# Fitting a nanobody to the helices of RsbW

A lone histidine stands out on one helical face of RsbW, a serine/threonine-protein kinase from Actinomycetes. It is the only aromatic residue in a site that mixes greasy side chains with glutamates and arginines. Here we mutate a nanobody (VHH) against this target.

Target sequence: MTDAVVIEHSLHACVDPDCLGKVHALVEQLWAESVDVAEIDRILFESAVLEIAGNIVQHSVSDQPILCNLTLRIYPTRLEAVFCDTAEEAAVDVESATMPDDLAESGRGLAMTKRALDQLSYQREGHVNCWRLSRTRTG

Starting nanobody: QVQLVESGGGLVQAGDSLRLSCAASGRTDNLRWLGWFRQAPGKERERVASIYLRTGYIDYADSVKGRFTISRDNAKRTLYLQMNTLKPEDTAVYYCAAVEGLLKIYWGQGTQVTVSS

The predicted pose of the binder on its target:
């Protein structure tokens, strides 16, 4: 990767119903510090980030407090988010983009999010889930 | 396809209230985000308020916090913006916007709000 990051912001928090407000605030801070990201890119990227965060808050399973780290990056050519958490392994197949009939609400949101992004991946490493999102900017 | 039609704009005095409505029609079952934007002459369009439908999270621009309230009526497929304590700097064309399936954004035609001192 040869692009240099222009702006980066991170959030470290426990996953709870209030964390969606924190995620939203982080995204708004990102936009406040960048005046050159196109309106359509901001809306669609923010929506995708909140969809993934919503999946984590709504469907995460753990008998311990769930910790998360969200990093948002603006590059000259793209927008990037990395969301890592300590919840149990996610029960969806991001690679196939298949929506089970009985999980249409959350699985449908993931399939739609995948279509809005250039890259959406999920990886489990040890006890940490990591979601990686990337969207090429139109401006 | 989604169509958005705003109404409720007009000419009012500073301190007055207005309620904007945005009627949505067409295929609205995949909407994920709804919002109000405004554009004053010579300025860039700015977000005023938004609702993220999956989570119910609502956000307001700092300039309108405490004065404006966004809400929706799913049965009527209508988005509202209650604007209280209006100021001359709130003068703008107000647009309703919706995001379908994270792939497509729809805009209304806009409704003019003019606040005179």
């Amino acid at each position: 990767m040869t692009d240099a990051v222009v702006i980066e912001h991170s959030l470290h928090a426990c996953v709870d119903p209030d964390c969606l407000g924190k995620v939203h605030a982080l995204v708004e801070q990102l936009w406040a510090e960048s005046v050159d990201v196109a309106e359509i890119d901001r809306i669609l990227f923010e929506s995708a980030v909140l969809e993934i965060a919503g999946n984590i808050v709504q469907h995460s399973v753990s008998d311990q407090p769930i910790l998360c780290n969200l990093t948002l990056r603006i590059y000259p050519t793209r927008l990037e988010a990395v969301f890592c958490d300590t919840a149990e392994e996610a029960a969806v197949d991001v690679e196939s983009a298949t929506m089970p009939d009985d999980l249409a609400e959350s699985g449908r949101g993931l399939a739609m999010t995948k279509r809005a992004l250039d890259q959406l991946s999920y990886q489990r490493e040890g006890h940490v889930n990591c979601w990686r999102l990337s969207r090429t900017r139109t401006g | 396809q989604v169509q958005l039609v705003e109404s409720g704009g007009g000419l009012v005095q500073a301190g007055d209230s207005l309620r904007l409505s945005c009627a949505a029609s067409g295929r609205t079952d995949n909407l994920r985000w709804l919002g109000w934007f405004r554009q004053a002459p010579g300025k860039e369009r700015e977000r005023v308020a938004s609702i993220y439908l999956r989570t119910g999270y609502i956000d307001y621009a700092d300039s309108v916090k405490g004065r404006f309230t966004i809400s929706r009526d799913n049965a009527k497929r209508t988005l509202y913006l209650q604007m209280n304590t209006l100021k001359p700097e709130d003068t703008a064309v107000y647009y309703c916007a919706a995001v379908e399936g994270l792939l497509k954004i729809y805009w209304g035609q806009g409704t003019q709000v003019t606040v005179s001192s």

All structures and binding changes come from a computer model, not from measurements. Each variant is built on, and compared with, the best design so far: the parent sequence. Mutations are always in the nanobody, whose residues are numbered sequentially rather than by an antibody scheme.

## 1. Position 52

Where does tyrosine 52 to serine, in the CDR2 loop, stand relative to the parent sequence?

Result: Behind it in predicted binding. The model cannot place either design on the target with confidence, so contacts offer no explanation. Tyr52 stays.

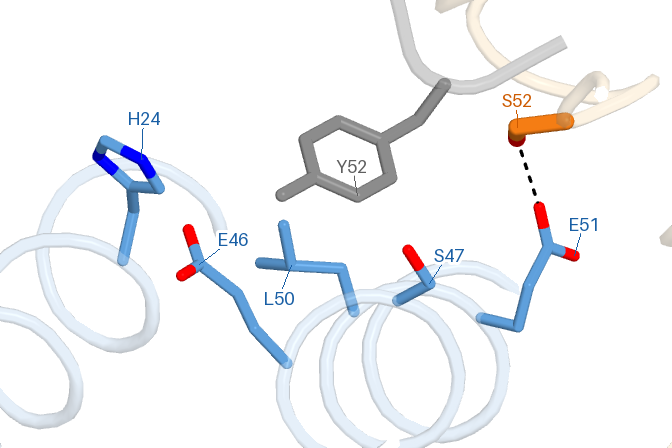
Tyrosine 52 to serine near target His24, Glu46 and Leu50, with the old side chain gray, the new one orange and target residues blue. The close-ups each come from a single predicted structure, whose polar contacts are dashed; some don't hold up in repeat predictions, and the text doesn't count them.

## 2. Position 54

Is arginine 54 to tyrosine, also in CDR2, harmful to binding?

Result: No, it is predicted to help greatly. A credible pose emerges, with Tyr54 lying against the target's Glu51. A broad ring may settle on this surface more readily than a flexible arginine. This becomes the parent sequence.

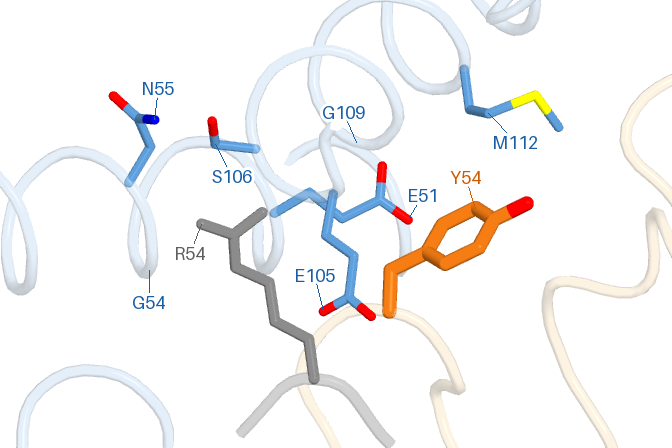
Arginine 54 to tyrosine near target Glu51, Gly109 and Met112.

## 3. Position 100

Should we expect glutamate 100 to valine, in CDR3, to keep, gain or lose binding?

Result: Likely to keep it, at about the same level. Neither side chain holds a lasting contact with the target, which probably explains the indifference, although the nanobody's Ile105 picks up target Ile43. Glu100 stays.

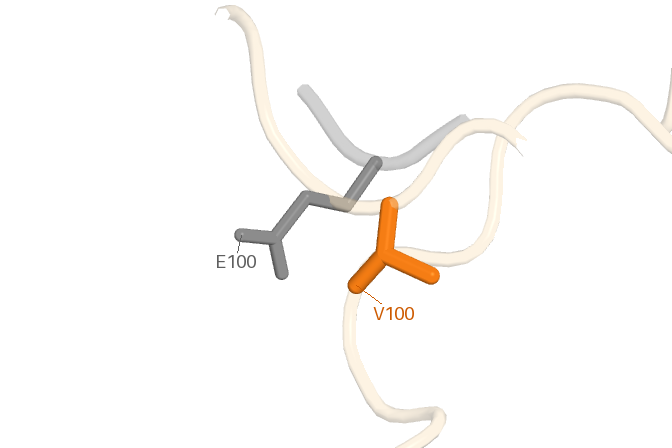
Glutamate 100 to valine, with no target residue close enough to draw.

## 4. Position 32

True or false: arginine 32 to phenylalanine, in CDR1, weakens binding.

Result: False; predicted binding is tighter. Arg32 forms a salt bridge with target Glu51 and a hydrogen bond to the Met112 backbone. Phe32 instead nestles against target Leu44, Ser47 and Met112. Covering this greasy patch apparently outweighs the polar bonds, along with the lost contacts of Tyr54 with target Glu51 and Val99 with target Leu44. Phe32 is carried forward.

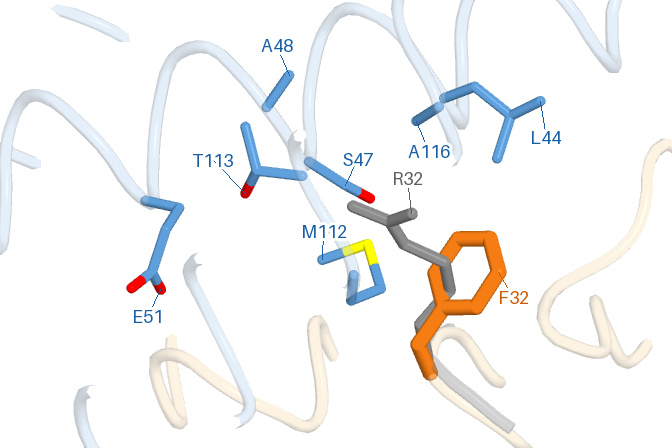
Arginine 32 to phenylalanine near target Leu44, Ser47, Glu51 and Met112.

## 5. Position 52

How does tyrosine 52 to threonine compare with the parent sequence?

Result: Far behind in predicted binding. Tyr52 hydrogen-bonds to the target's His24 and Glu46 and rests against both, plus Ser47 and Leu50. Threonine only grazes Ser47, and the nanobody's Thr55 and Tyr57 lose contacts too. Threonine has a hydroxyl but seemingly lacks the reach. Tyr52 stays.

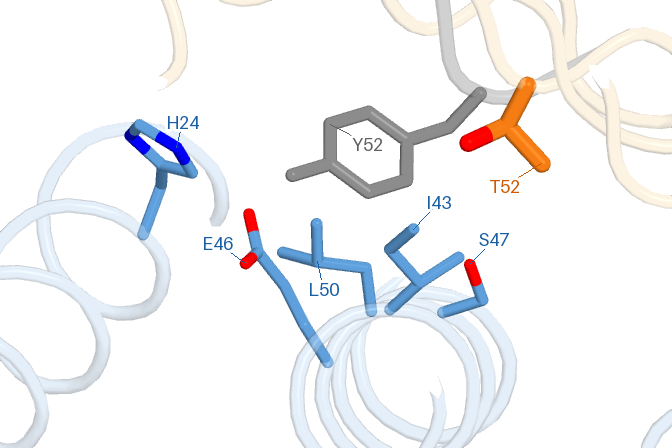
Tyrosine 52 to threonine near target His24, Glu46, Ser47 and Leu50.

## 6. Position 59

Does aspartate 59 to leucine, in CDR2, hurt binding?

Result: Yes, the model predicts so. Asp59 touches target His24 and sits near the like-charged Glu28. Leucine removes that repulsion and adds contact with target Glu46 and Leu50, but the nanobody's Tyr52 lets go of His24 and Leu50. Leucine may be competing with a more valuable neighbor. Asp59 stays.

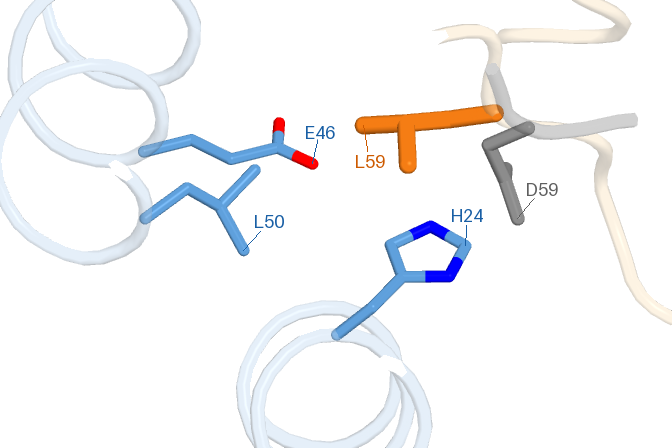
Aspartate 59 to leucine near target His24, Glu46 and Leu50.

## 7. Position 99

Will valine 99 to methionine, in CDR3, keep, gain or lose binding?

Result: Likely to lose a great deal. Methionine retains valine's contacts with target Ile40 and Ile43 and adds Leu44, while the nanobody's Ile105 leaves target Glu39. These shifts hardly explain so large a drop, though space may be tight. Val99 stays.

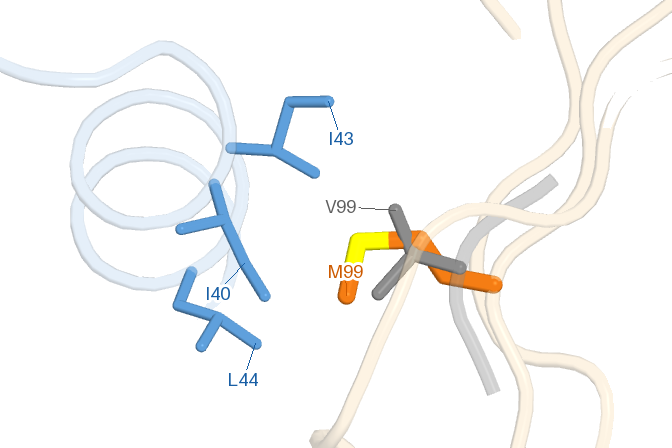
Valine 99 to methionine near target Ile40, Ile43 and Leu44.

## 8. Positions 100 and 101

True or false: glutamate 100 to aspartate with glycine 101 to leucine loosens binding.

Result: False; the pair is predicted to bind more tightly. Position 100 still has no stable contact. Where Gly101 merely brushes target Arg115, Leu101 leans on target Met112 and hydrogen-bonds to Arg115 through its backbone. The nanobody's Leu103 also reaches Arg115. Added hydrophobic contact is a plausible reason, but neither mutation is tested alone. Both are carried forward.

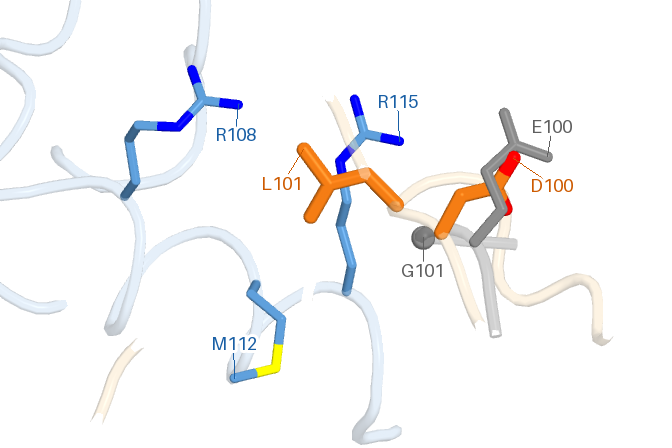
Glycine 101 to leucine and glutamate 100 to aspartate, with target Arg108, Met112 and Arg115.

## 9. Positions 54 and 99

Where does tyrosine 54 to arginine with valine 99 to isoleucine stand?

Result: Behind the parent sequence in predicted binding. Tyr54 by now covers target Arg108, Gly109 and Met112; arginine trades these for salt bridges to target Glu51 and Glu105. Ile99 keeps target Ile43 but loses Ile40, and the nanobody's Arg47 loses its salt bridge to target Glu46. The new charge pairs apparently cannot cover the losses. Neither mutation is kept.

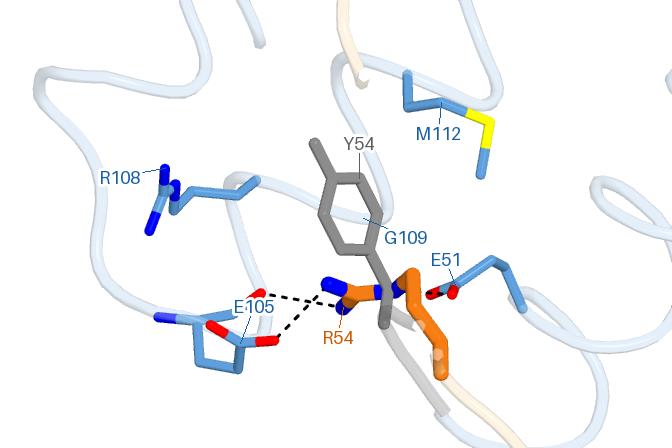
Tyrosine 54 to arginine near target Glu51, Glu105, Arg108 and Met112.

## 10. Position 59

Is aspartate 59 to histidine detrimental?

Result: Yes, predicted binding falls. Histidine gives up the contact with target His24 and scarcely reaches Glu28. As with leucine, the nanobody's Tyr52 loses its hold on His24, suggesting that aspartate suits the local arrangement despite its charge. Asp59 stays.

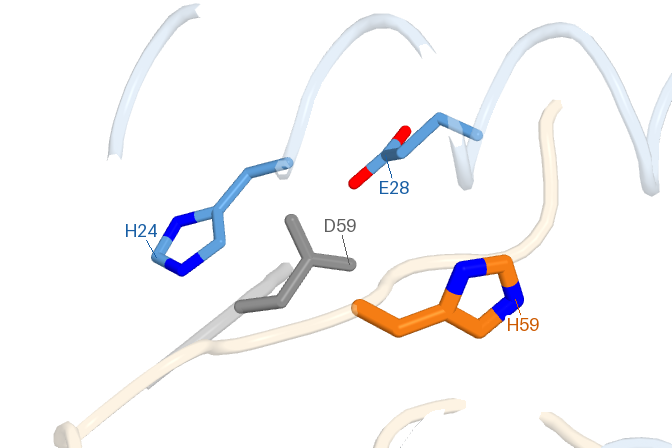
Aspartate 59 to histidine near target His24 and Glu28.

## 11. Position 52

What should we expect from tyrosine 52 to aspartate: binding kept, gained or lost?

Result: Likely lost, by a wide margin. Tyrosine's network around target His24 and Glu46 gives way to no reliable pose. Losing the ring probably hurts, and a negative charge near Glu46 may add to the cost. Tyr52 stays.

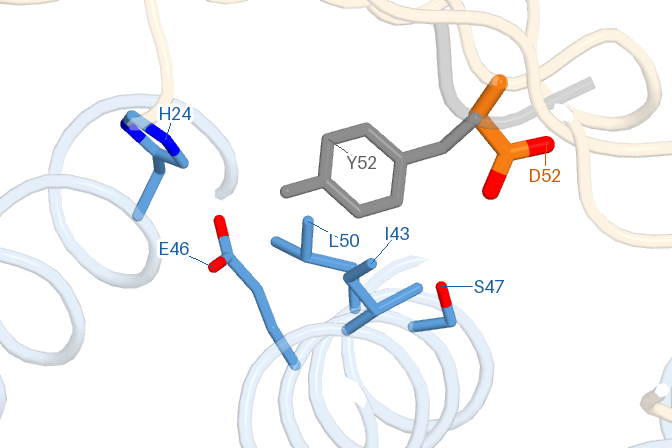
Tyrosine 52 to aspartate near target His24, Glu46 and Leu50.

## 12. Positions 32 and 54

True or false: phenylalanine 32 to tyrosine with tyrosine 54 to arginine reduces binding.

Result: True; predicted binding is much weaker, and the pose becomes uncertain. Both original rings touch target Met112, so making both positions more polar may undermine that patch. Their separate effects are unresolved, and both mutations are dropped.

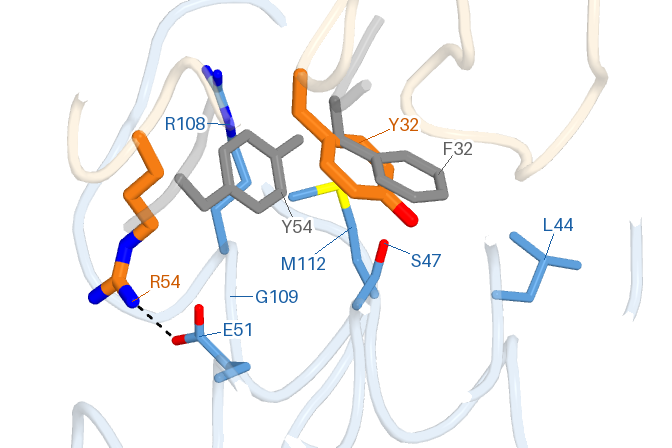
Phenylalanine 32 to tyrosine and tyrosine 54 to arginine near target Leu44, Glu51 and Met112.

## 13. Positions 55 and 59

How does threonine 55 to aspartate with aspartate 59 to tyrosine rank, both in CDR2?

Result: Far behind the parent sequence, by prediction. Thr55 rests on target Leu50, whereas Asp55 just skims His24. Tyr59 moves from target His24 to Glu28, and the nanobody's Tyr52 again loses its His24 hydrogen bond. A charge probably suits Leu50 poorly, though either mutation could be responsible. Neither is kept.

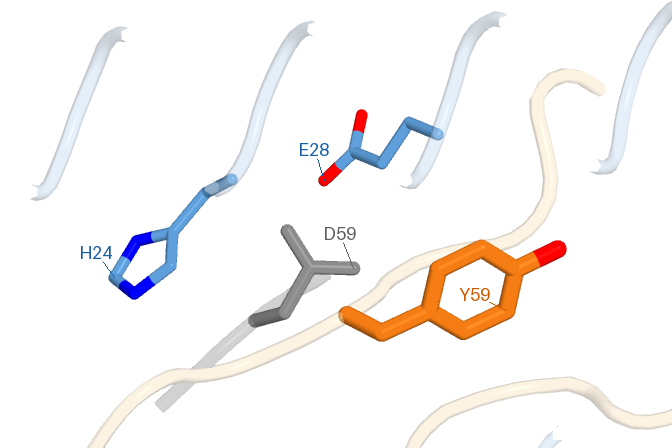
Aspartate 59 to tyrosine near target His24 and Glu28.

## 14. Positions 32 and 52

Does phenylalanine 32 to isoleucine with tyrosine 52 to arginine damage binding?

Result: Yes, severely, according to the model, which finds no dependable pose. The rings against target Leu44 and His24 disappear together, and neither replacement offers a comparable flat aromatic face. The blame cannot be divided. The parent sequence stands.

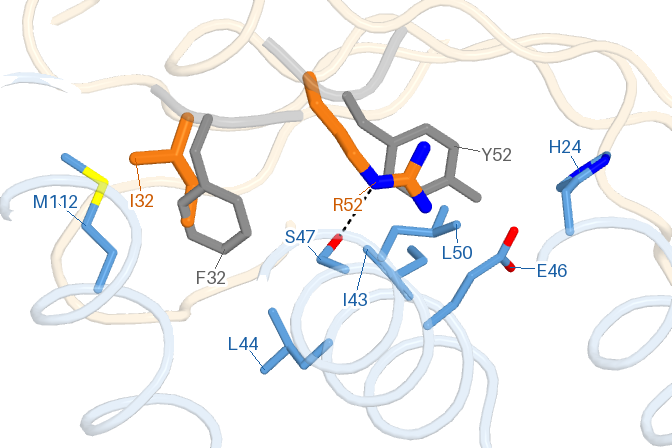
Phenylalanine 32 to isoleucine and tyrosine 52 to arginine near target His24, Leu44, Glu46 and Met112.

## 15. Positions 54 and 57

Is tyrosine 54 to arginine with tyrosine 57 to phenylalanine expected to keep, gain or lose binding?

Result: Likely to lose it heavily. Phe57, in CDR2, preserves tyrosine's contacts with target Leu20, Gly21 and His24 and adds Leu50. Arg54 again abandons the Met112 patch for salt bridges to target Glu51 and Glu105, while the nanobody's Phe32, Arg47 and Tyr52 each lose a contact. That echoes variant 9 and makes arginine a suspect, without clearing phenylalanine. Both are dropped.

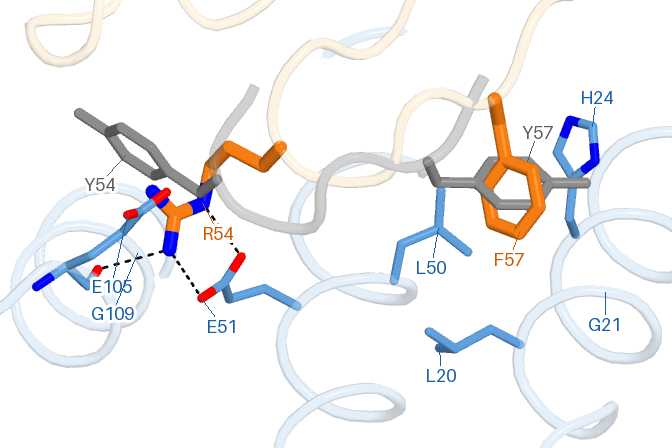
Tyrosine 54 to arginine and tyrosine 57 to phenylalanine near target Leu20, His24, Glu51 and Glu105.

## 16. Positions 101 and 105

True or false: leucine 101 to isoleucine with isoleucine 105 to serine, both in CDR3, weakens binding.

Result: True, as modelled. Ile101 only brushes target Met112 and Arg115, without leucine's backbone hydrogen bond. Ser105 hardly reaches target Ile40, which isoleucine packs against. Looser packing at either spot could explain the decline. Neither mutation is kept.

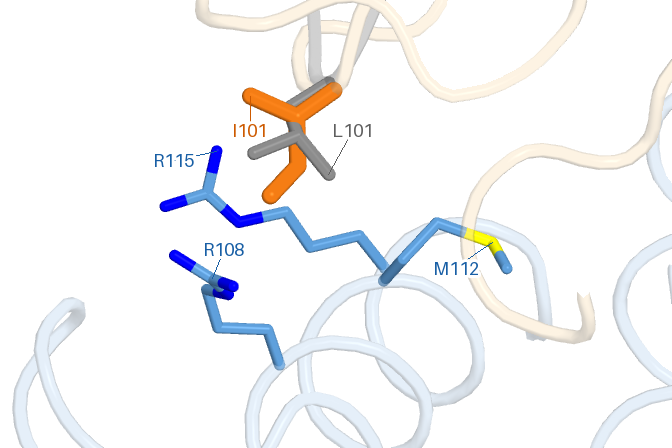
Leucine 101 to isoleucine near target Arg108, Met112 and Arg115.

## 17. Position 105

Where does isoleucine 105 to tryptophan land relative to the parent sequence?

Result: Far behind in predicted binding. Isoleucine fits against target Ile40, but with tryptophan the model cannot settle on a pose. The large ring may simply not fit. Ile105 stays.

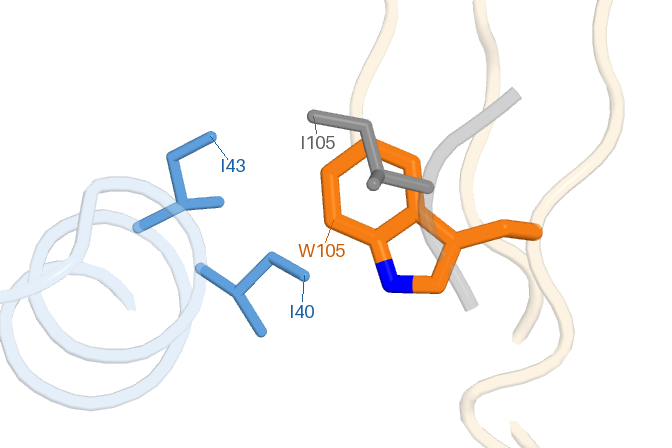
Isoleucine 105 to tryptophan near target Ile40 and Ile43.

## 18. Positions 33 and 101

Is tryptophan 33 to phenylalanine, in CDR1, with leucine 101 to isoleucine harmful?

Result: Yes, the predicted loss is large. Phe33 keeps tryptophan's contact with target Ile43, but Ile101 loses target Met112 and the backbone bond to Arg115. The nanobody's Tyr52 also leaves target His24. Isoleucine's branching near the backbone may fit poorly, though the smaller ring could matter too. Both are dropped.

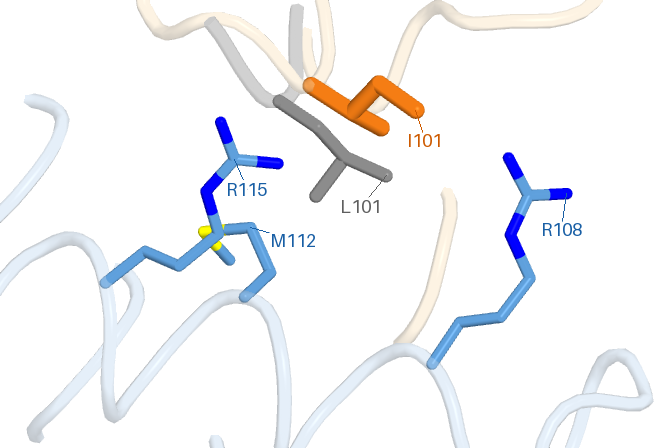
Leucine 101 to isoleucine beside target Arg108, Met112 and Arg115.

## What RsbW wants from a binder

The best design is variant 8, carrying Phe32, Tyr54, Asp100 and Leu101. It has a confidently modelled interface and far better predicted binding than the start.

Final nanobody: QVQLVESGGGLVQAGDSLRLSCAASGRTDNLFWLGWFRQAPGKERERVASIYLYTGYIDYADSVKGRFTISRDNAKRTLYLQMNTLKPEDTAVYYCAAVDLLLKIYWGQGTQVTVSS

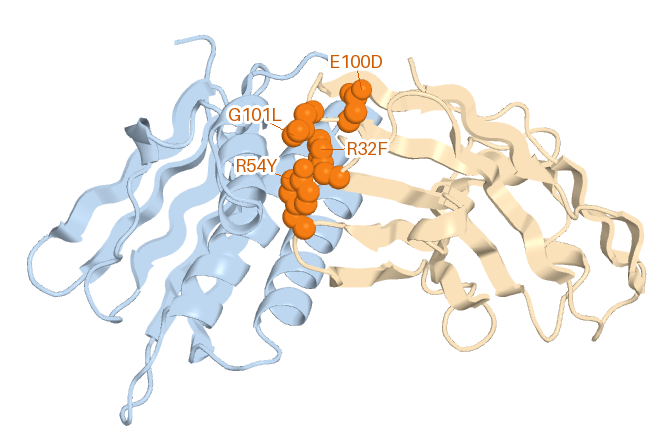
The final complex, with the target pale blue, the nanobody pale orange and side chains that differ from the start as orange spheres.

The predictions favor an aromatic core. Tyr52 supplies both packing and hydrogen bonds at target His24 and Glu46, while Phe32 and Tyr54 flank target Met112. Trp33 meets target Ile43, and Tyr57 lies over target Leu20 and Gly21.

In CDR3, they favor modestly sized hydrophobic side chains: Val99 and Ile105 at target Ile40, and Leu101 and Leu103 around target Arg115. Position 100 appears tolerant. Thr55 and Asp59 are best left in place, and framework Arg47 pairs with target Glu39 and Glu46.

The model argues against replacing Tyr52, enlarging positions 99 or 105, and trading the rings at 32 or 54 for arginine. On this surface, a new salt bridge or a relieved repulsion seems worth less than the packing it disturbs.